The target is a bacterial L-dopachrome isomerase.

Target sequence: MPMLNLKCTKEIPAELLPELSGLIAGGIGKPEQYVMVVAEKATIMMAGIEGDAAFAEVKSLGGLNAAVNRSISENLCELLHMKLDIPPERIYINFESLERDHWGWNGSTFS

Starting nanobody, numbered sequentially along its chain: EVQLVESGGGLVQAGGSLRLSCVASGITDDLLVMAWYRQPPGNERDWVATIMKGVPDYADSVKGRFTVSRDNAKNTLYLQMNSLEPEDTATYYCWDLIDDIWGQGTLVTVSS

Predicted complex (target, then binder):
């Protein structure tokens, strides 16, 4: 049950969402039909400077570890840099493995 | 430790039926998200079906022909395959989606 929550100084074009979804699915190794991507435009200050930047949260029930997280960081930073001209050094990504009873779906949890 | 063991594969003629079983052994079975994948000869694994807390979902290529179900009392996941076609020939694997545990696979061969 992977999730990407992305805040970005640039508008996220609709055609970029499938690429983000596939990147998360492939990186975590879970079927894309269970991936949620949330993207929104935001004002970001980093190092006391407003400018092109992004903040991402990657959350999952299983599939996250040091190697997976490093690979997603590399690929997500490259994608945002290539498509939106966001410098990789102005991208923060948080990774969080959630417990089954901390993930709600369809009126219940996965516990 | 959780283990998944598939069975029920074999040779069947086109139009026939098979029922695959996946028995889960180990401690946690109440809330498994389980899936079936298949690997045709010389190809990558393809998603077939998932059952998520009793809610099934299917790949378009198998909708109406395959049924995934689960017997919680036996810790067993089933795949009922009807109207089999030669294109369904593959090694079928069950997968614990959350824990990322795969079974060993069971070979299904559909002859024309």
């Amino acid at each position: 049950m992977p999730m990407l929550n992305l805040k970005c100084t640039k508008e996220i074009p609709a055609e970029l969402l499938p690429e983000l979804s596939g990147l998360i699915a492939g990186g975590i190794g879970k079927p894309e039909q269970y991936v949620m991507v949330v993207a929104e435009k935001a004002t970001i200050m980093m190092a006391g400077i407003e400018g092109d930047a992004a903040f991402a949260e990657v959350k999952s029930l299983g599939g996250l570890n040091a190697a997976v997280n490093r690979s997603i960081s590399e690929n997500l930073c490259e994608l945002l840099h290539m498509k939106l001209d966001i410098p990789p050094e102005r991208i923060y990504i948080n990774f969080e493995s959630l417990e089954r009873d901390h993930w709600g779906w369809n009126g219940s949890t996965f516990s | 430790e959780v283990q998944l063991v598939e069975s029920g594969g074999g040779l069947v003629q086109a139009g026939g039926s098979l029922r695959l079983s996946c028995v889960a052994s180990g401690i946690t079975d109440d809330l498994l998200v389980m899936a079936w994948y298949r690997q045709p000869p010389g190809n990558e694994r393809d998603w077939v079906a998932t059952i998520m807390k009793g809610v099934p979902d299917y790949a378009d290529s198998v909708k109406g022909r395959f049924t995934v179900s689960r017997d919680n009392a036996k810790n067993t996941l089933y795949l009922q395959m009807n109207s089999l076609e030669p294109e369904d020939t593959a090694t079928y694997y069950c997968w614990d989606l959350i824990d990322d545990i795969w079974g060993q696979g069971t070979l299904v061969t559909v002859s024309s």

All structures and binding outcomes here are computed, and none is measured in a laboratory.

## Trial 1

In the starting binder, Lys53 in CDR2 hydrogen-bonds to target Ser108 and the Thr109 backbone and touches Phe110. Binder Leu97 in CDR3 rests against target Lys30, Pro31 and Tyr34. What does Lys53Leu/Leu97Ile do?

The pair is predicted to be tolerated, and the starting design remains the reference, the best so far. Leu53 touches target Trp105 and Phe110, while Ile97 keeps Pro31 and a backbone hydrogen bond to Lys30. New nonpolar contact may offset the lost bonds.

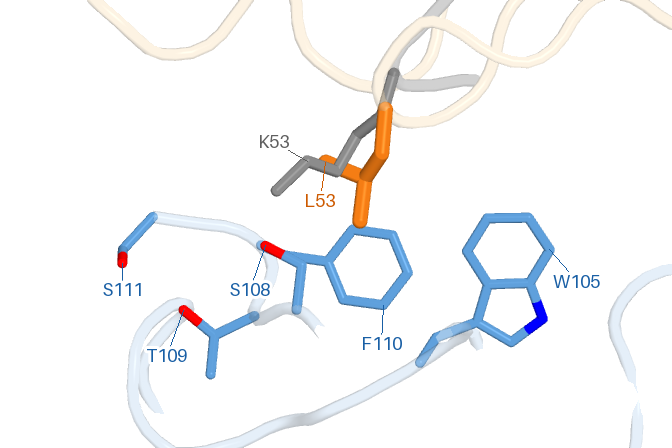
Lys53Leu near target Trp105, Ser108 and Phe110, with the old side chain gray, the new one orange and target residues blue. These views use one predicted model apiece and draw its polar contacts as dashes; the discussion ignores those that don't recur across predictions.

## Trial 2

Binder Leu31 has no steady target contact, while Thr50 touches and hydrogen-bonds to target Tyr34. How does Leu31Arg/Thr50Ser fare?

It is predicted to be neutral and is not kept. Ser50 preserves both interactions, probably because it retains a hydroxyl. Arg31 sits near the like-charged target Arg100, with no evident net cost.

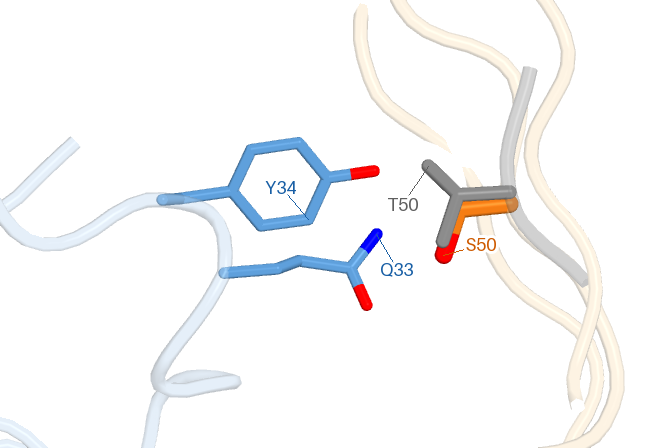
Thr50Ser beside target Gln33 and Tyr34.

## Trial 3

In the binder's CDR3, Trp95 touches target Pro31, Leu97 meets Lys30, Pro31 and Tyr34, and Ile98 meets Leu61 and Arg100. What follows from Trp95Leu/Leu97Phe/Ile98Asn?

These swaps are predicted to be severely damaging. No reliable bound structure emerges. Reshaping three nonpolar contacts may spoil the loop's fit, but no single swap can be blamed.

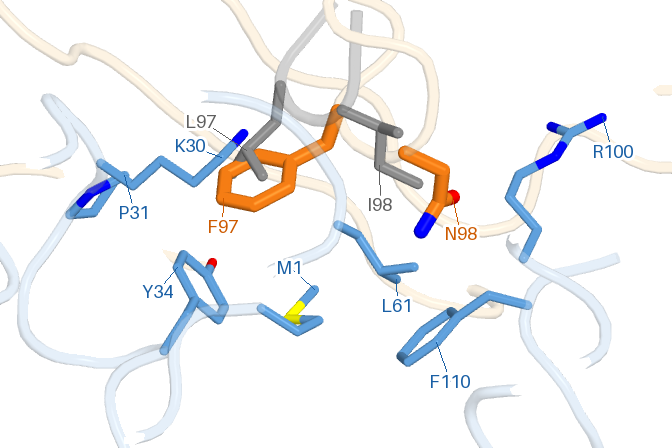
Leu97Phe/Ile98Asn among target Lys30, Pro31, Tyr34, Leu61 and Arg100.

## Trial 4

Binder Val33 and Met52 both touch target Met1 and Phe110, and Met52 also reaches Tyr34 and Trp105. What happens with Val33Met/Met52Trp?

The pair is predicted to be damaging, and the binder's placement becomes uncertain. Two larger side chains may overcrowd their shared hydrophobic patch.

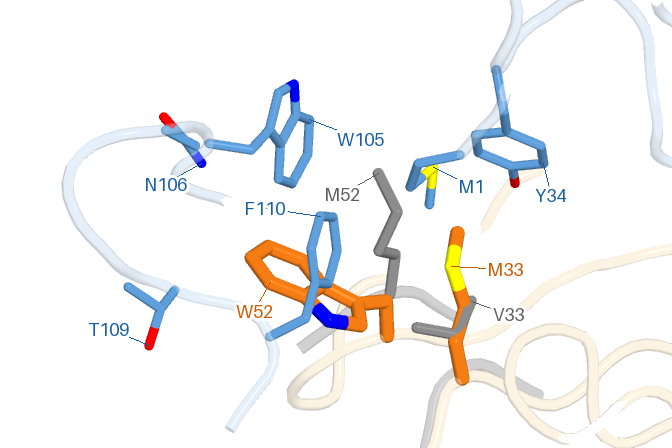
Val33Met/Met52Trp near target Met1, Tyr34, Trp105 and Phe110.

## Trial 5

Binder Trp95 lies against target Pro31. How does Trp95Phe compare?

This swap is predicted to be tolerated, leaving the reference unchanged. The smaller ring has no steady target contact. Binder Asp100, however, gains a salt bridge to target Lys30 and a hydrogen bond to the Gly63 backbone, which may compensate.

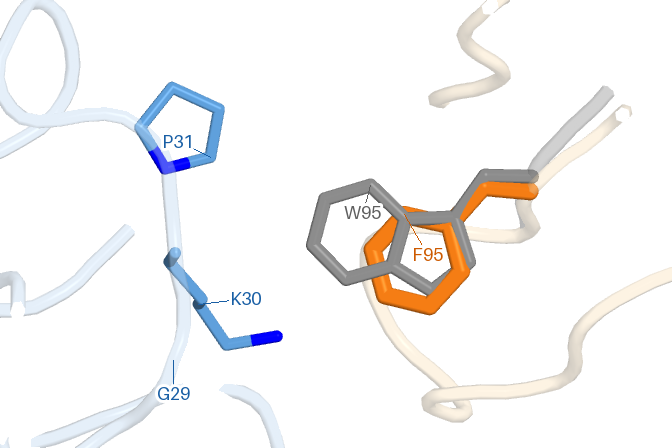
Trp95Phe beside target Gly29, Lys30 and Pro31.

## Trial 6

Binder Leu97 sits against target Lys30, Pro31 and Tyr34, with its backbone hydrogen-bonded to Lys30. What is the effect of Leu97Lys?

It is predicted to be severely damaging, with no dependable model of the complex. A positive charge probably suits neither the nonpolar packing here nor the neighboring target Lys30.

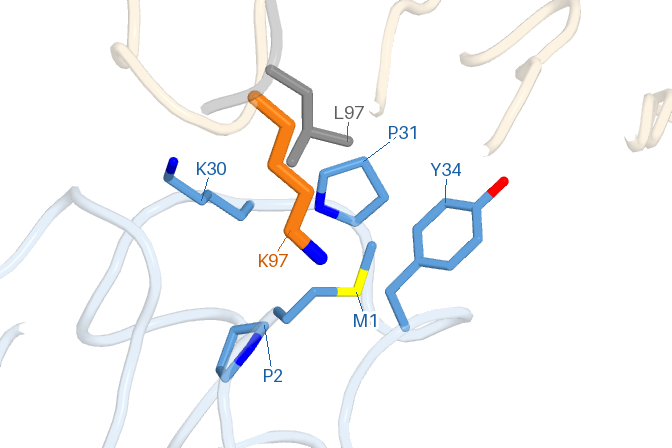
Leu97Lys near target Lys30, Pro31 and Tyr34.

## Trial 7

Binder Leu32 has no steady contact, Asp57 grazes target Gln33 and Tyr34, and Asp99 forms a salt bridge with target Arg100. What does Leu32Arg/Asp57Glu/Asp99Asn bring?

The combination is predicted to be damaging, and its contacts cannot be assigned with confidence. Removing a negative partner of target Arg100 while adding a positive charge is a plausible cause, though the effects cannot be separated.

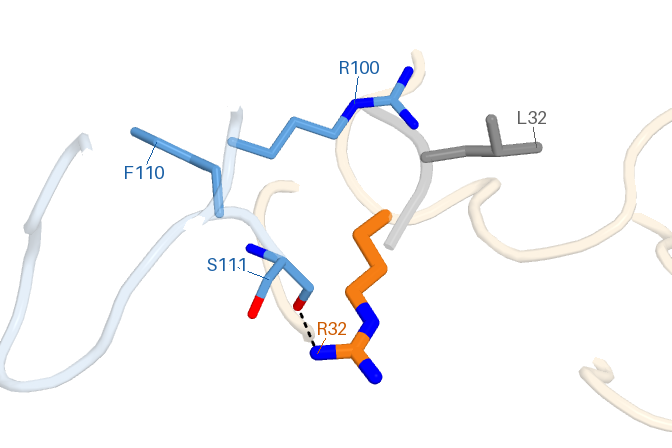
Leu32Arg near target Arg100, Phe110 and Ser111.

## Trial 8

Binder Asp29 in CDR1 makes no lasting target contact. What comes of Asp29Glu?

The swap is predicted to be neutral and is not adopted. The longer Glu29 forms a salt bridge with target Arg100. Exposed charge pairs compete with water, which may explain why it adds so little.

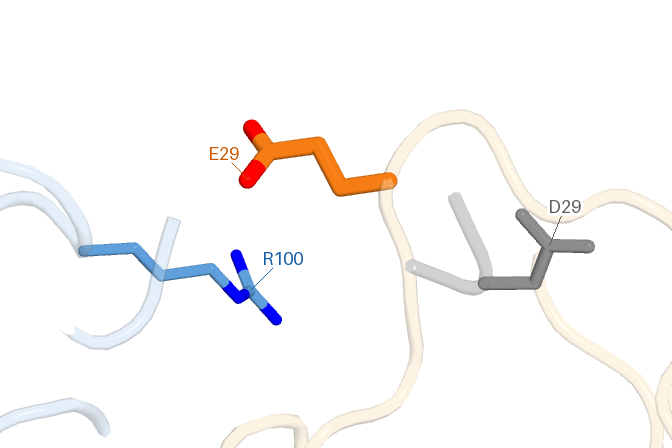
Asp29Glu beside target Arg100, with the old binder laid onto the new pose.

## Trial 9

Binder Ile98 rests on target Leu61 and Arg100. How does Ile98Glu turn out?

Glutamate is predicted to be damaging here, leaving the binding arrangement unclear. Despite the nearby arginine, this position seems to need nonpolar contact with target Leu61 and the hydrocarbon part of Arg100.

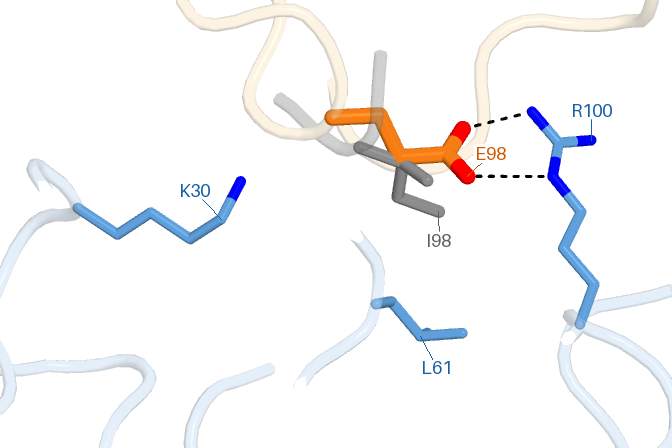
Ile98Glu among target Lys30, Leu61 and Arg100.

## Trial 10

Binder Thr50 touches and hydrogen-bonds to target Tyr34. What does Thr50Val do?

It is predicted to be damaging, and the binder cannot be placed reliably. Valine resembles threonine in shape but has a methyl in place of the hydroxyl, suggesting that the hydrogen bond matters.

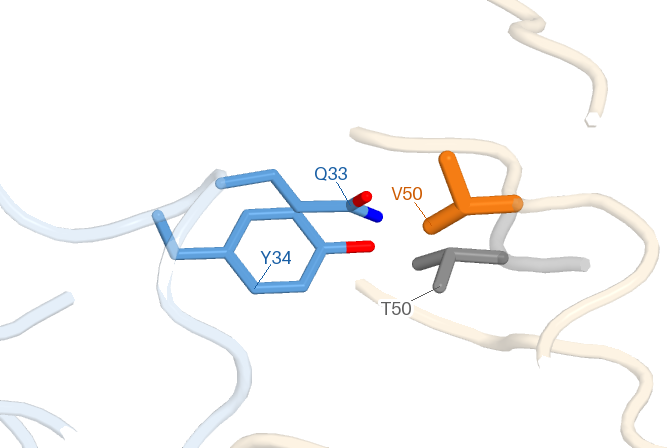
Thr50Val beside target Gln33 and Tyr34.

## Trial 11

Binder Thr50 bonds to target Tyr34, Lys53 engages Ser108, Thr109 and Phe110, and Ile98 touches Leu61 and Arg100. What results from Thr50Glu/Lys53Phe/Ile98Val?

Together they are predicted to be severely damaging, and no trustworthy complex forms in the model. A longer, charged residue may fit poorly at position 50, but either other swap could contribute.

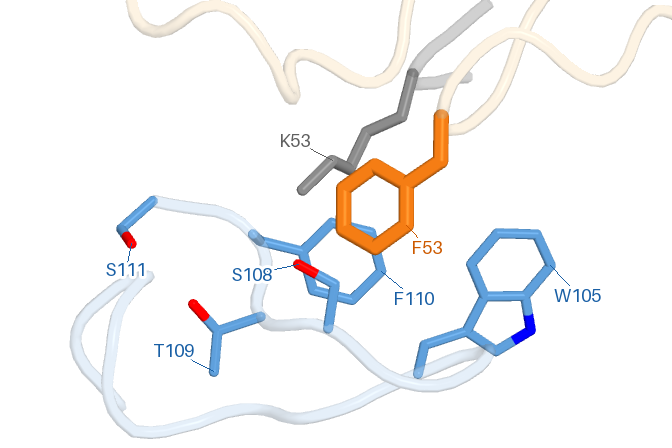
Lys53Phe near target Trp105, Ser108, Thr109 and Phe110.

## Trial 12

Binder Leu31 has no steady partner on the target. How does Leu31Ile fare?

The swap is predicted to be tolerated, and the reference stands. Ile31 also lacks a partner, which probably explains the indifference, although binder Leu97 picks up contact with target Met1.

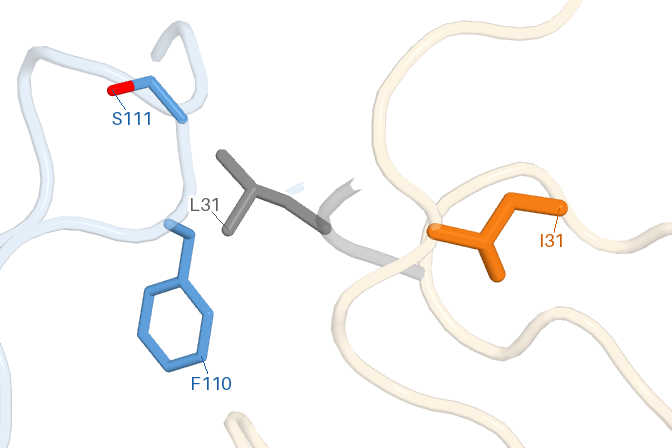
Leu31Ile near target Phe110 and Ser111.

## Trial 13

Binder Leu32 in CDR1 makes no consistent target contact. What happens with Leu32Asn?

It is predicted to be advantageous and becomes the reference. Asn32 hydrogen-bonds to the backbone of target Phe110 and Ser111 and lies against Phe110. Binder Lys53 trades its bond to target Ser108 for one to the Ser111 backbone, and binder Asp30 engages target Arg100. The small amide likely helps by pairing with polar groups at the target's C-terminus, which leucine's side chain cannot do.

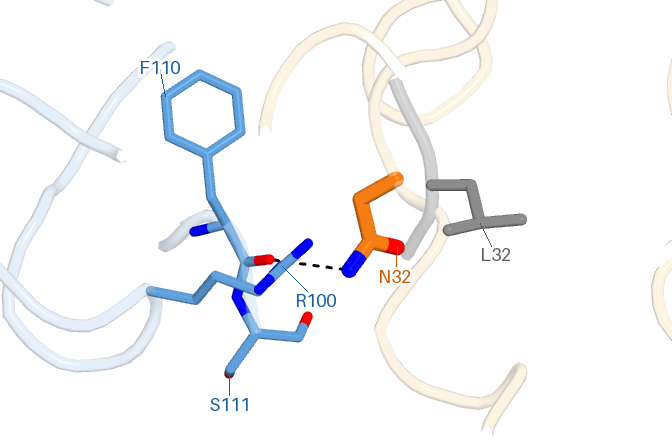
Leu32Asn near target Arg100, Phe110 and Ser111.

## Trial 14

Binder Thr50 hydrogen-bonds to target Tyr34. Binder Leu97 now touches target Pro31 and Tyr34 and bonds through its backbone to Lys30. What does Thr50Asn/Leu97Ile do?

The pair is predicted to be advantageous, and both swaps join the reference. Asn50 keeps the Tyr34 bond, while Ile97 keeps Tyr34 and Lys30 but leaves Pro31. Binder Asp29 replaces Asp30 at target Arg100, forming a salt bridge, and binder Asn32 loses its bond to target Phe110. The local contacts do not explain the gain, which may reflect a small shift across the interface.

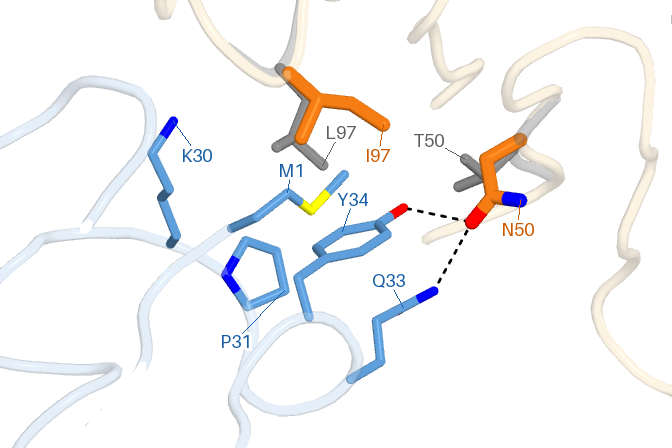
Thr50Asn/Leu97Ile among target Lys30, Pro31, Gln33 and Tyr34.

## Trial 15

Binder Lys53 now bonds to the backbone of target Thr109 and Ser111 and touches Thr109 and Phe110. How does Lys53Leu fare alone?

It is predicted to be damaging. Leu53 touches target Trp105 and Phe110 but makes no hydrogen bonds, and binder Asp29 loses target Arg100. These losses probably outweigh the new packing. The tolerance seen in trial 1 may depend on the surrounding sequence.

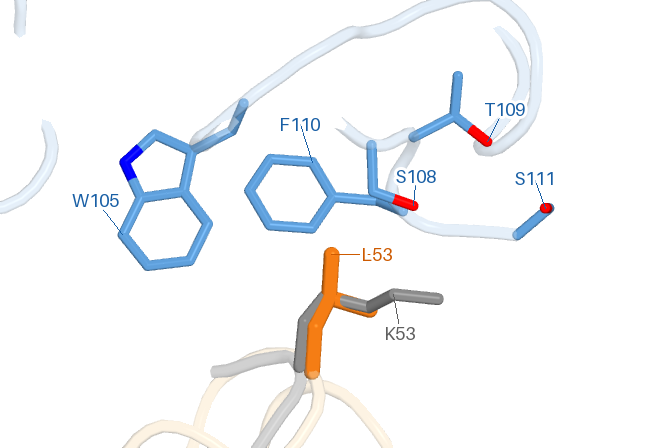
Lys53Leu near target Trp105, Thr109, Phe110 and Ser111.

## Trial 16

Binder Asp29 forms a salt bridge with target Arg100, and Lys53 holds target Thr109 through Ser111. What follows from Asp29Tyr/Lys53Tyr?

The two swaps are predicted to be severely damaging. Tyr29 touches Arg100 without the charge pairing. Tyr53 contacts target Trp105, Thr109 and Phe110 and bonds to the backbone from Thr109 through Ser111. The lost salt bridge may contribute, but the contacts do not account for so large a decline.

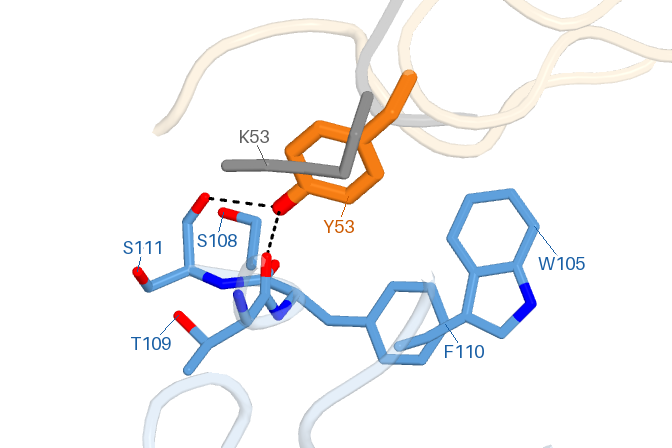
Lys53Tyr near target Trp105, Thr109, Phe110 and Ser111.

## Trial 17

Binder Asp29 pairs with target Arg100, and Val33 touches target Phe110. What is the effect of Asp29Met/Val33Ile?

This pair is predicted to be damaging. Ile33 keeps Phe110, but Met29 has no steady contact. Binder Asp96 also loses a salt bridge to target Arg100, and Asn32 its bond to target Ser111. The thinner polar network is a likely cause, though neither swap is tested alone.

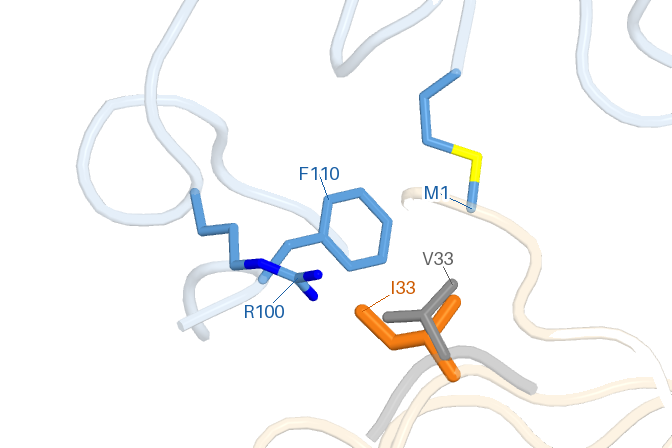
Val33Ile near target Met1, Arg100 and Phe110.

## Trial 18

Binder Asn32 bonds to the target's Ser111 backbone, Val33 touches target Phe110, and Ile98 rests on target Leu61, Arg100 and Phe110. How does Asn32Phe/Val33Thr/Ile98Val turn out?

The trio is predicted to be severely damaging. Phe32 finds no steady partner, Thr33 keeps Phe110, and the shorter Val98 loses it. Binder Asp29 also parts from target Arg100. A looser hold on the target's C-terminus may be responsible.

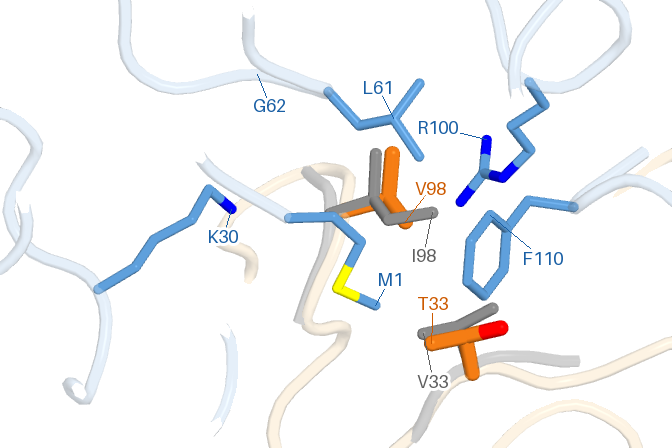
Val33Thr/Ile98Val among target Met1, Leu61, Arg100 and Phe110.

## Trial 19

Binder Val33 touches target Phe110, Lys53 engages target Thr109 through Ser111, and Trp95 lies against target Pro31 and Tyr34. What does Val33Gly/Lys53Ile/Trp95Tyr bring?

The combination is predicted to be advantageous and becomes the reference. Gly33 has no steady contact, Tyr95 keeps Pro31, and Ile53 gives up the hydrogen bonds to nestle against target Trp105, Ser108, Thr109 and Phe110. Binder Asn32 regains target Phe110 and binder Tyr37 bonds to target Gln33, while Asp96 loses its salt bridge. Smaller residues at 33 and 95 may let their neighbors settle closer, but no one swap can take the credit.

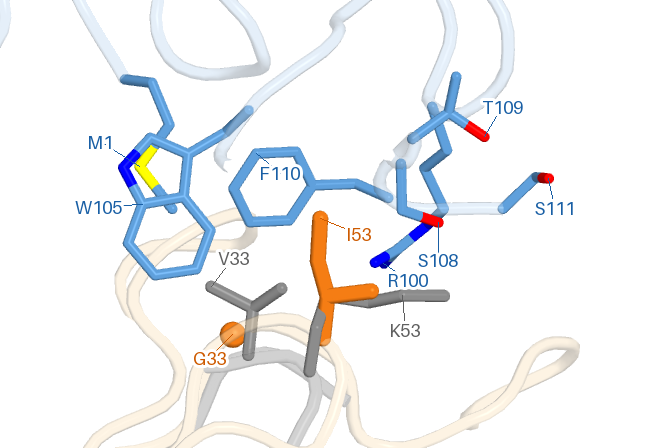
Val33Gly/Lys53Ile near target Trp105, Ser108, Thr109 and Phe110.

## What the predictions favor

The best design carries Leu32Asn/Val33Gly/Thr50Asn/Lys53Ile/Trp95Tyr/Leu97Ile. Compared with the start, this set is predicted to be strongly advantageous, with moderate confidence in the modelled interface.

Final sequence: EVQLVESGGGLVQAGGSLRLSCVASGITDDLNGMAWYRQPPGNERDWVANIMIGVPDYADSVKGRFTVSRDNAKNTLYLQMNSLEPEDTATYYCYDIIDDIWGQGTLVTVSS

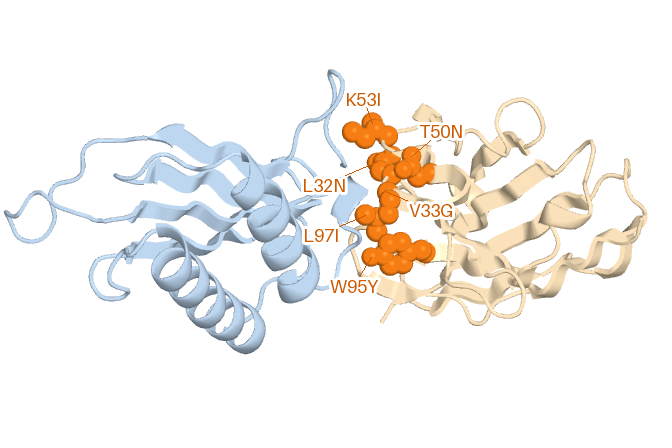
The whole final complex, with the target pale blue, the binder pale orange and side chains that differ from the start as orange spheres.

The predictions favor a nonpolar center. Binder Met52 covers target Met1, Tyr34, Trp105 and Phe110, and binder Val55 adds contact with Trp105. Branched hydrophobic residues suit binder positions 97, against target Tyr34, and 98, against target Leu61, Arg100 and Phe110. An aromatic residue suits position 95 near target Pro31, while framework Tyr37 and Trp47 meet target Gln33.

Around this center, they favor small, neutral hydrogen-bonding residues: asparagine at binder position 32 for the target's C-terminal backbone, the only gain traced to a single swap, and asparagine, threonine or serine at 50 for target Tyr34. Acidic residues match the target's positive charges, with binder Asp29 and Asp99 meeting target Arg100 and binder Asp100 meeting target Lys30. Position 53 depends on context, taking lysine or, alongside Gly33 and Tyr95, isoleucine.

The predictions argue against lysine at binder position 97, glutamate at 98 and valine at 50. Less certainly, because those swaps come in groups, they disfavor enlarging 33 and 52 together, placing arginine or phenylalanine at 32, and removing the acids at 29 or 99.